Side-chain changes in a minibinder against an AraC-type DNA-binding protein

The target was an AraC-type DNA-binding protein from Eubacteriales.

Target sequence: MLLRFHENDIESILTKDSTGNSVTEILNYLNRHYQSVTLREAAKHFGYSTSHFSTLIKESTGRTFLQIIRDIKLNQACHALRETSLSNLAICELVGYESPEHFMRTFKKTYGMTPGEYRKKNRE

Starting minibinder sequence: MRAADLSPDERRRLARDGFIDGMAFLLAIVAARKRGTPPPRAAAAIPYDPEVEAELRKALAAQ

Predicted complex (target, then binder):
């Protein structure tokens, strides 16, 4: 659990590589465009080959591009569950899942509870 | 409730706070990777820290 961001952690995420890009800039872009961005589009945006971009993401995060996008979508779903009364269908659409059934299954696998249970536990 | 039923203020707040929450989570994954520790689980397992938010806003504004 990360309770505090150390100064070293912030400096390292702002460090630019030889192409002039930082990990922070890359993650910021993915976090803004997560609903629809493809590996190819993201790599092109930052001036990488898709192969190099895939490797960079895996080395920086330990996860594939698709795993990172899934993680962002589920994180945004959790945020919406805490802060709104949006239905599970509306949240599924908001975060860019094609199938409510896949969303519900993946959510439960990830958090050990349904979106409805999550909302009940995490709203005031 | 459908997404179209949110007020403009609710939509803006949802987008802003969701983005900050998502960045904190993603950066925690990177930090864990650099330290060689297990990555955090999804955001539901990482409590929000106002000091982290302030530093992220400061760092992002500097870019």
């Amino acid at each position: 659990m990360l309770l505090r961001f150390h100064e070293n952690d912030i400096e390292s995420i702002l460090t630019k590589d030889s192409t002039g890009n930082s990990v922070t800039e890359i993650l910021n872009y993915l976090n803004r465009h997560y609903q629809s961005v493809t590996l190819r589009e993201a790599a092109k945006h930052f001036g990488y080959s898709t192969s190099h971009f895939s490797t960079l993401i895996k080395e920086s995060t330990g996860r594939t591009f698709l795993q990172i996008i899934r993680d962002i979508k589920l994180n945004q779903a959790c945020h919406a569950l805490r802060e709104t009364s949006l239905s599970n269908l509306a949240i599924c659409e908001l975060v860019g899942y094609e199938s409510p059934e896949h969303f519900m299954r993946t959510f439960k696998k990830t958090y050990g509870m349904t979106p409805g249970e999550y909302r009940k536990k995490n709203r005031e | 409730m459908r997404a179209a039923d949110l007020s403009p203020d609710e939509r803006r707040r949802l987008a802003r706070d969701g983005f900050i929450d998502g960045m904190a989570f993603l950066l925690a994954i990177v930090a864990a990777r650099k330290r060689g520790t297990p990555p955090p689980r999804a955001a539901a397992a990482i409590p929000y820290d106002p000091e982290v938010e302030a530093e992220l806003r400061k760092a992002l504004a500097a870019q």

All structures were computer models, and the effects on binding were predicted from their interfaces rather than measured.

1. M1Q, in the binder's N-terminal loop, ranked level with its parent, the starting design. Met1 had rested against target Ser85 and Leu86 and hydrogen-bonded through its backbone to Ser87. Gln1 kept the packing and a backbone link to Ser87, and added one to Ser85. An attachment made largely through the main chain probably had little need of a particular side chain. The change was not kept.

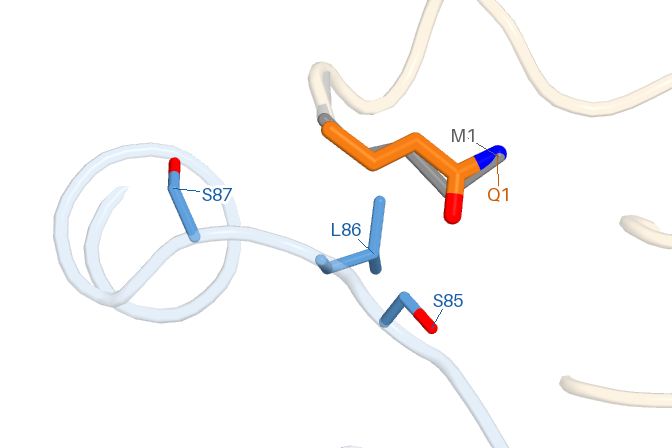
M1Q beside target Ser85, Leu86 and Ser87, with the old side chain in gray, the new one in orange and target residues in blue. Only one of the repeated predictions is pictured each time, with dashes for its possible hydrogen bonds; the text follows the consensus of the predictions, so the two can differ.

2. D21P/L27E/E55G was predicted to weaken binding severely. In the parent's first helix, Asp21 formed a salt bridge with target Arg82, and Leu27 lay against target Phe5 and Ile13. Glu55, in the second helix, only grazed target Ile10. The variant could not be placed reliably on the target, so its contacts were unknown. Proline and glycine can both destabilize helices, and glutamate is a poor match for nonpolar neighbours, so any of the changes could have contributed.

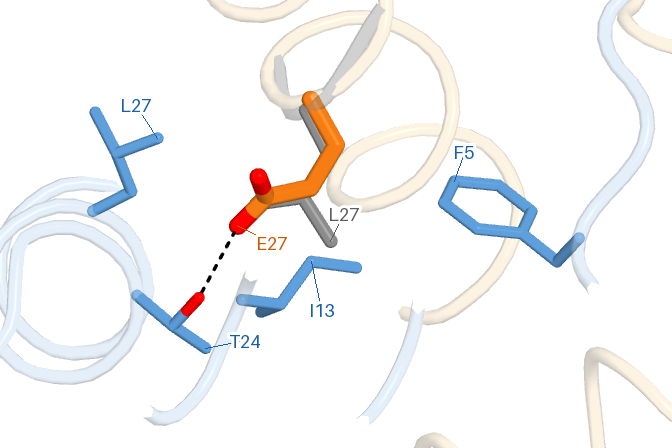
L27E with target Phe5, Ile13, Thr24 and Leu27.

3. D17N, in the first helix, left the ranking essentially unchanged. Asp17 had made marginal contact with target His79, whereas Asn17 met target Glu83 and hydrogen-bonded to it. A neutral amide suits an acidic neighbour, but binder Gly18 also exchanged its backbone bonds to target Gln76 and His79 for one to Asn75. The gains and losses may have cancelled, and Asp17 stayed.

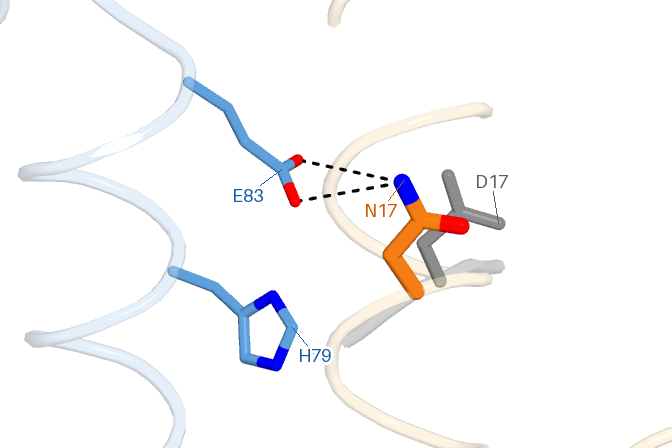
D17N near target His79 and Glu83.

4. K34R made no appreciable difference to predicted binding. Lys34, late in the first helix, had touched target Ser12, and Arg34 preserved both that contact and the positive charge while adding a hydrogen bond to the serine. Such a bond may be worth little where water can satisfy the same groups. The parent was retained.

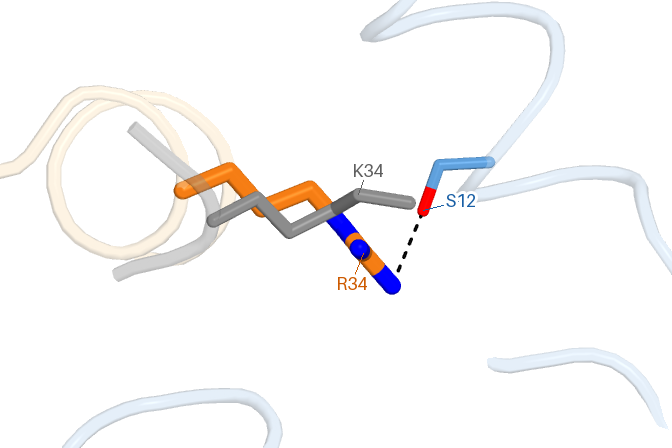
K34R next to target Ser12.

5. The L27V variant ranked alongside the parent and was set aside. At this first-helix position, valine reached target Phe5 and Ile13 as leucine had. The smaller hydrophobic side chain therefore seemed sufficient for this nonpolar patch, although the patch may also have contributed little in either design.

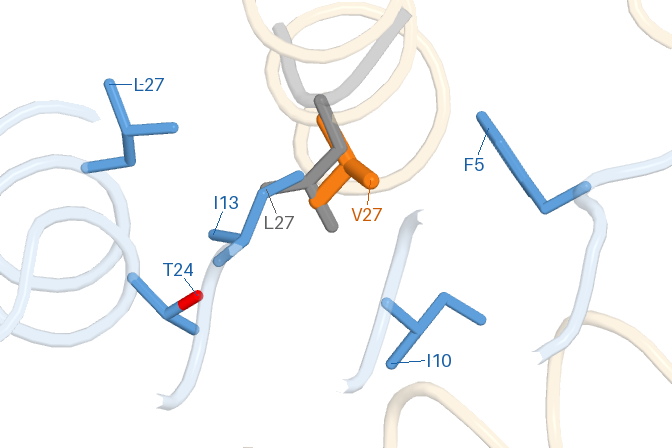
L27V among target Phe5, Ile10, Ile13, Thr24 and Leu27.

6. G18T/F25N/D49W ranked lower. In the first helix, Gly18 had bonded through its backbone to target Gln76 and His79; Thr18 pressed against both and hydrogen-bonded to Asn75 and Gln76. Replacing binder Phe25 removed its packing against target Asp71 and Asn75, and Asn25 bonded to target Arg4 instead. In the loop between the helices, Trp49 spread over target Leu2 to Phe5, a stretch Asp49 had scarcely reached. The salt bridge from binder Asp21 to target Arg82 and the backbone bond from binder Phe19 to target Asn31 also disappeared. These losses plausibly outweighed the new contacts, but no single change could be blamed.

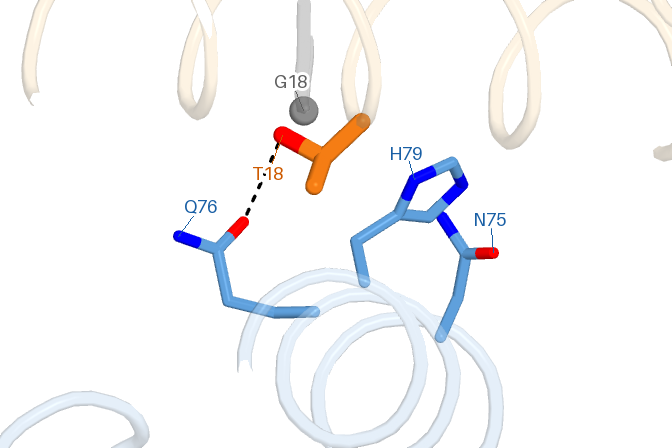
G18T with target Asn75, Gln76 and His79.

7. R33H was predicted to strengthen binding, and this variant became the parent. From late in the first helix, His33 did what Arg33 had done, hydrogen-bonding to the backbone of target Glu59 and lying along Ser60, Thr61 and Gly62, where a target helix runs into a loop. Elsewhere, binder Val30 lost its packing against target Val23. The contacts did not explain the improvement.

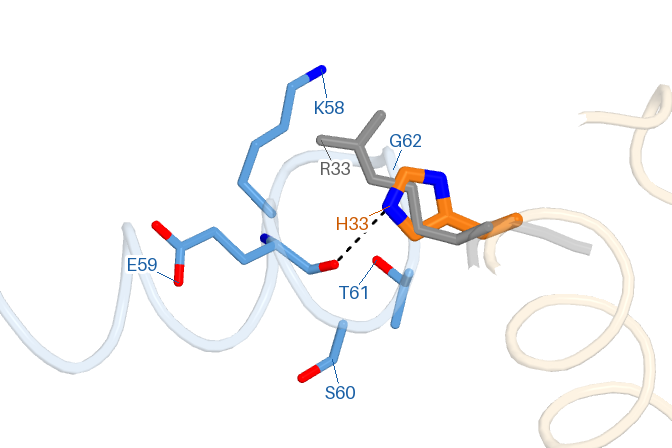
R33H beside the target segment from Lys58 to Gly62.

8. F19S/M23S/V52Y ranked far below the new parent. In the first helix, Phe19 had covered target Asn31 and Arg32, and Met23 had covered target Leu27, Asn28 and Asn31. Ser19 retained the backbone bond to Asn31 and Ser23 bonded to Asn28, but the packing was gone. In the second helix, Tyr52 only brushed target Phe5, against which Val52 had sat. Although the changes were not separated, the result suggested that this fairly polar target helix needed broad side-chain coverage that small hydrogen-bonding groups could not supply.

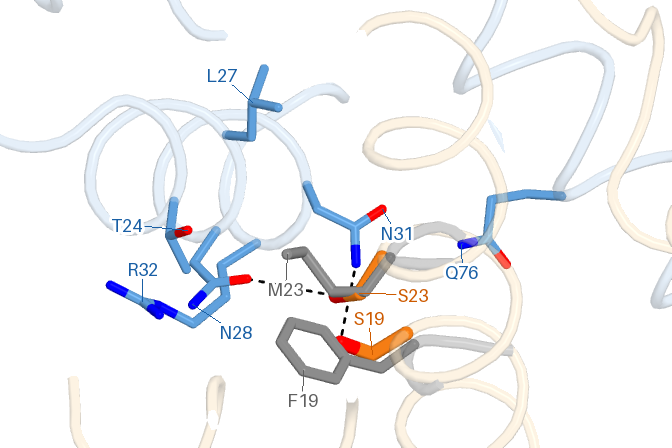
F19S/M23S with target Thr24, Leu27, Asn28, Asn31, Arg32 and Gln76.

9. A3L, in the N-terminal loop, ranked higher and was carried forward. Ala3 had hardly reached target Leu86 and Ala90, while Leu3 settled against both and extended to Glu93 and Leu94. A hydrogen bond from binder Lys34 to target Ser12 was lost. The longer side chain may have helped by occupying a mostly nonpolar patch that alanine had left open.

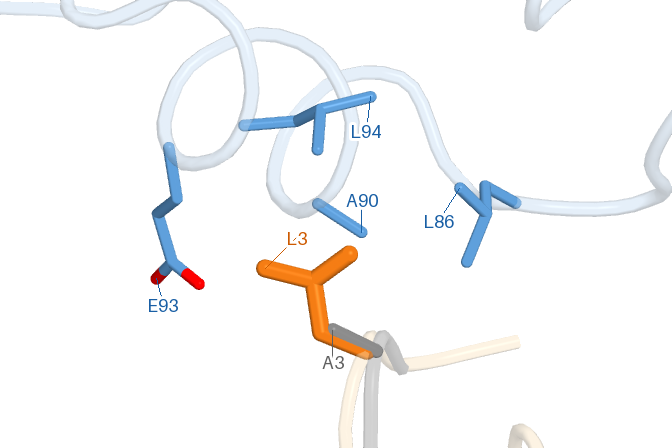
A3L among target Leu86, Ala90, Glu93 and Leu94.

10. With A43G, predicted binding strengthened, and the change joined the parent. Ala43, in the loop between the helices, had made a backbone hydrogen bond to target Asn75. The Gly43 backbone bonded to target Arg82 and Tyr118 as well, and neighbouring binder Ala42 came to rest against target Asp71, Leu74 and Asn75. Binder Arg41 gave up a backbone bond to target Tyr111. Glycine lacks a side chain and allows unusual backbone angles, which probably let the loop fit more closely.

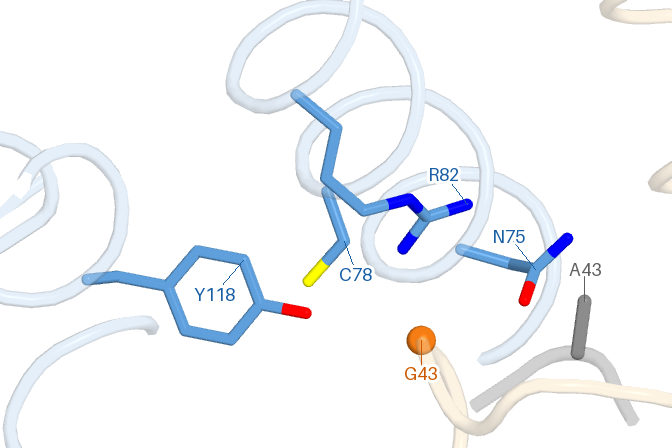
A43G with target Asn75, Cys78, Arg82 and Tyr118, the old binder superimposed on the new pose.

11. H33R/A42P/A59V ranked higher, and all three changes passed into the parent. The restored Arg33 made the same contacts as histidine with target Glu59 to Gly62. In the loop, Pro42 kept alanine's packing against target Asp71, Leu74 and Asn75 and its backbone bond to Tyr111. In the second helix, Val59 lightly touched target Thr24 and Asn28, where Ala59 had made no consistent contact, and binder Glu55 gained a hydrogen bond to Thr24. Proline may have stiffened the loop, or valine may have helped seat the helix, but neither effect was isolated. Nor did the result show that arginine had helped, since histidine had been favored when that position alone was changed.

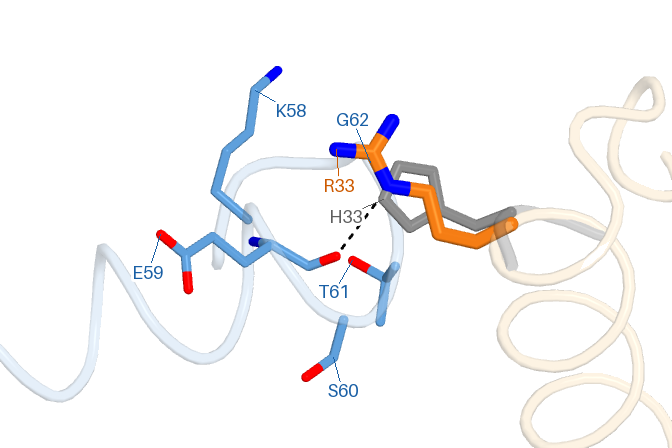
H33R alongside target Lys58, Glu59, Ser60, Thr61 and Gly62.

12. L3H ranked about the same as the parent, which kept its leucine. Leu3 had fitted against target Leu86, Ala90, Glu93 and Leu94, whereas His3 only skimmed Leu86, Ala90 and Leu94. The contacts did not explain why this looser fit carried no penalty. The earlier gain over alanine thus could not be attributed securely to hydrophobic packing, and a larger side chain of either kind may have sufficed.

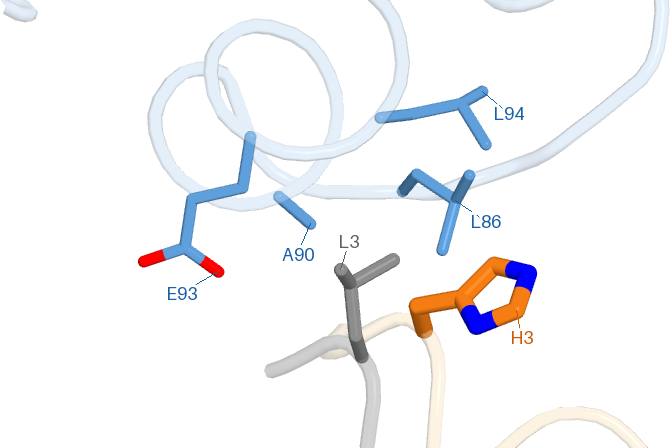
L3H with target Leu86, Ala90, Glu93 and Leu94.

13. L26V, in the first helix, was neutral for predicted binding and was not adopted. Leu26 had contacted target Leu27, Asn31 and Ile72. Val26 lost the asparagine but still reached the hydrophobic residues, which suggested that these were the more relevant partners and that a shorter aliphatic side chain could serve them.

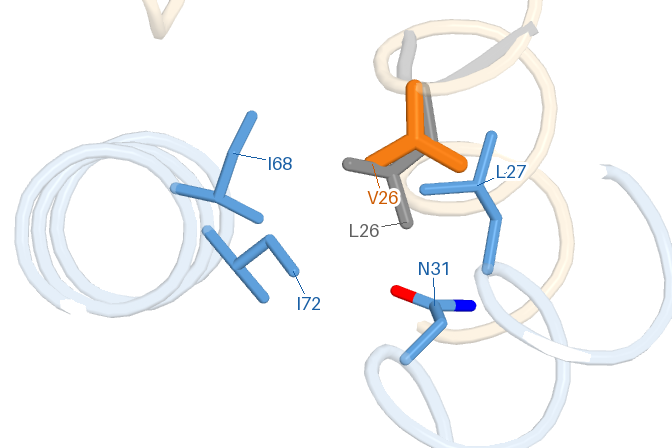
L26V near target Leu27, Asn31, Ile68 and Ile72.

14. M23W was predicted to weaken binding greatly. Like Met23, Trp23 lay against target Leu27 and Asn28 from the first helix, but it also extended to target Thr24, which lost its hydrogen bond with binder Glu55. New contacts elsewhere, including binder Ile29 with target Ile68, did not compensate. The rigid indole was probably too bulky for a site that accommodated flexible methionine, and may have disturbed the seating of the helices.

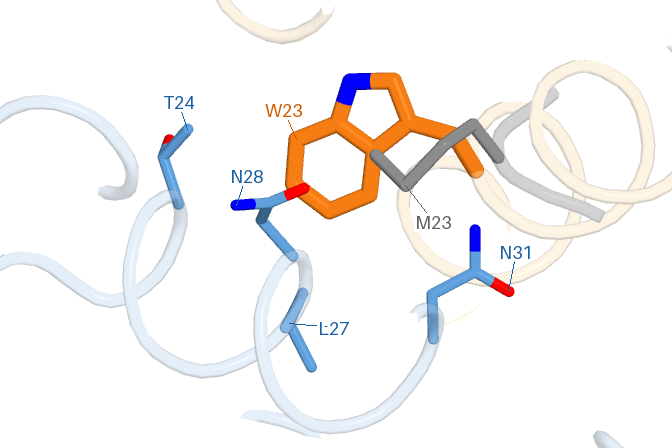
M23W with target Thr24, Leu27, Asn28 and Asn31.

15. The L14Y/M23L/P40L variant ranked lower than the parent. In the first helix, Tyr14 kept leucine's contact with target Thr84, and Leu23 kept methionine's contacts with target Leu27 and Asn28. In the loop, Pro40 had just reached target Arg63, while Leu40 found no regular partner. These small differences did not account for the decline. A poorer fit of the new side chains or a more mobile loop was possible, but the variant could not distinguish between them.

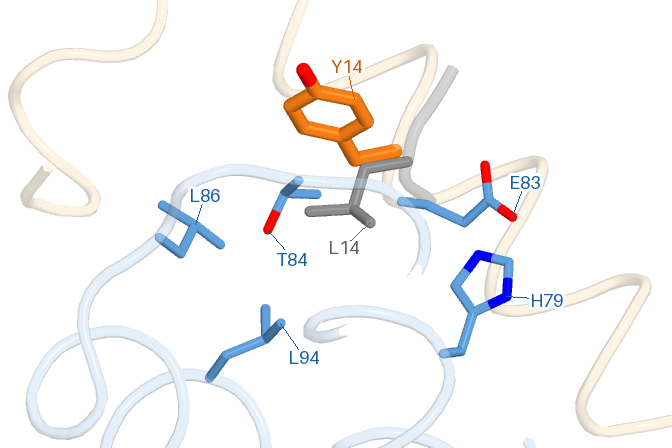
L14Y among target His79, Glu83, Thr84, Leu86 and Leu94.

16. D21L had little effect on the ranking, and the parent stood. Asp21, in the first helix, had a hydrogen bond to target Asn75 and a salt bridge with Arg82. Leu21 gave up both and leaned on target His79, while binder Leu3 lost its packing against target Ala90. The salt bridge therefore appeared dispensable, perhaps because the new packing replaced it without the cost of stripping water from a charged group.

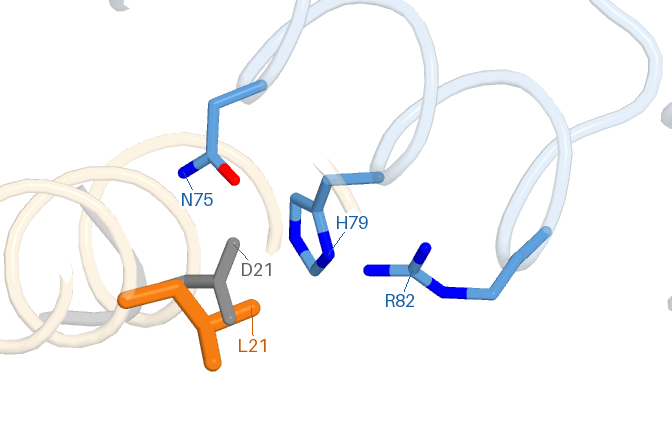
D21L beside target Asn75, His79 and Arg82.

17. R33H/P42A/G43A ranked far lower. His33 reproduced arginine's contacts with target Glu59 to Gly62, but the binder's loop was rearranged. Ala42 touched target Asn75 and Tyr111, lacking proline's contacts with Asp71 and Leu74 and its backbone bond to Tyr111. Ala43 lay against target Tyr111 and Tyr118 and kept the backbone bond to Tyr118, but lost those to Asn75 and Arg82. The bond from binder Glu55 to target Thr24 also vanished. Because R33H and A43G had each been favorable alone, the loop was the likelier source of the loss, although the shares of positions 42 and 43 remained uncertain.

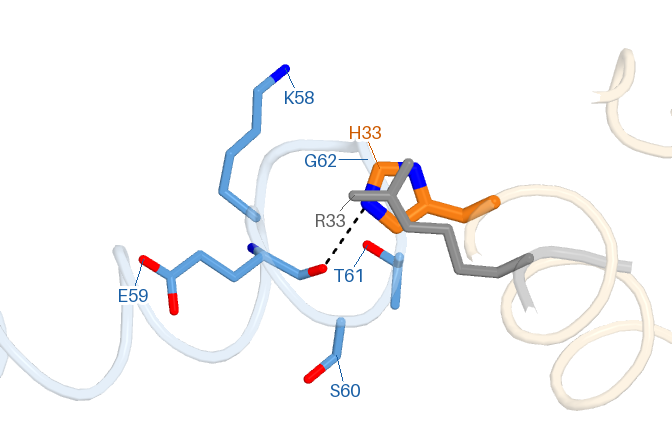
R33H with target residues Lys58 through Gly62.

18. Predicted binding was much the same with D21E, which was not carried forward. Glu21 preserved aspartate's salt bridge with target Arg82, but touched and hydrogen-bonded to target His79 in place of the bond to Asn75. Taken with D21L, this suggested that the position could be satisfied about equally by either acid or by a nonpolar side chain of similar size.

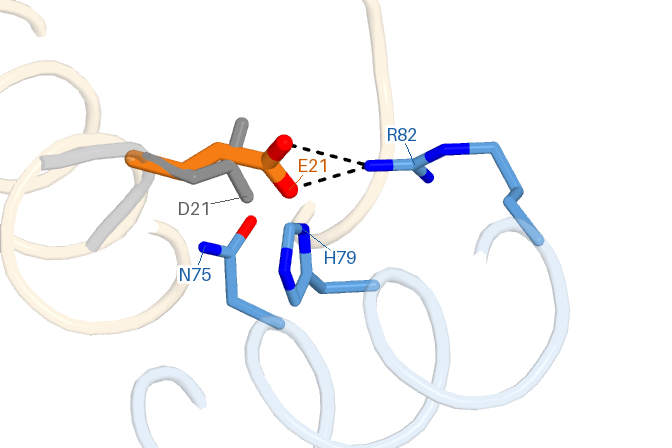
D21E near target Asn75, His79 and Arg82.

19. G22H/V30F/P42Y was predicted to weaken binding sharply. In the first helix, Gly22 had lain just within reach of target Asn31, Asn75 and Gln76, whereas His22 met Ile72. Phe30 pressed against target Ile13, Val23 and Ser60, where Val30 had made only glancing contacts. In the loop, Tyr42 touched target Asp71 and Tyr111 but lost proline's contacts with Leu74 and Asn75 and its backbone bond to Tyr111. The binder shifted on the target, and its Gly18 and Phe19 lost their backbone bonds to target Gln76 and Asn31, respectively. The combined bulk probably displaced it, though no one change could be singled out.

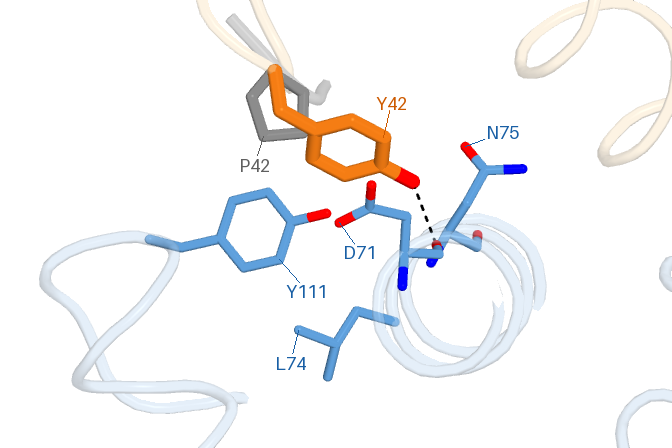
P42Y with target Asp71, Leu74, Asn75 and Tyr111, the old binder overlaid on the new pose.

The best design overall was variant 11, which ranked far higher than the start. It carried A3L/A42P/A43G/A59V, position 33 having returned to arginine, and its interface was predicted with confidence.

Final minibinder sequence: MRLADLSPDERRRLARDGFIDGMAFLLAIVAARKRGTPPPRPGAAIPYDPEVEAELRKVLAAQ

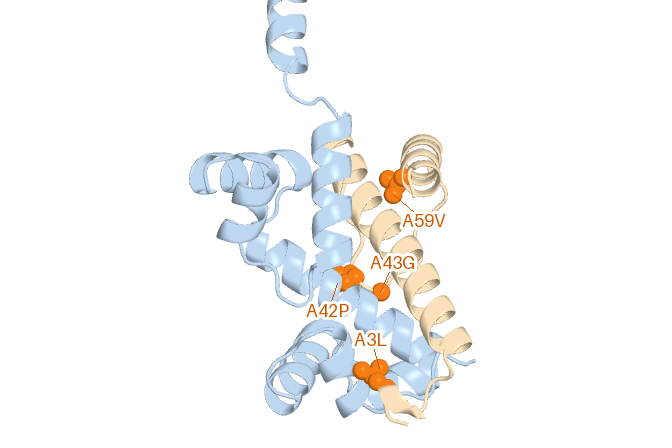
The whole final complex, with the target in pale blue, the binder in pale orange and the side chains that differ from the start as orange spheres.

The predictions favored a binder whose first helix lay closely across the target's helices. Binder Phe19 and Met23 covered target Leu27, Asn28, Asn31 and Arg32, binder Phe25 met target Asp71 and Asn75, and either leucine or valine at position 26 reached target Leu27 and Ile72. Methionine was the best-supported choice at position 23, since tryptophan alone ranked far lower, while serine and leucine appeared only in lower-ranking combinations. At position 33, arginine and histidine both engaged the backbone of target Glu59, with histidine ahead in the only isolated comparison.

Outside that helix, the predictions favored Gly43, whose backbone bonded to target Asn75, Arg82 and Tyr118, and a residue larger than alanine at position 3, where leucine and histidine ranked alike. Binder Pro42 and Val59 were supported only as part of a joint change. Positions 1, 17, 21 and 34 tolerated the single changes tried, as did position 27 with valine, and extra hydrogen bonds among them brought no predicted gain. The features to avoid, inferred mostly from combined changes, were added bulk at binder Gly18, Gly22, Met23, Val30 and Pro42, small polar replacements for Phe19, Met23 and Phe25, and helix-breaking residues introduced into either helix.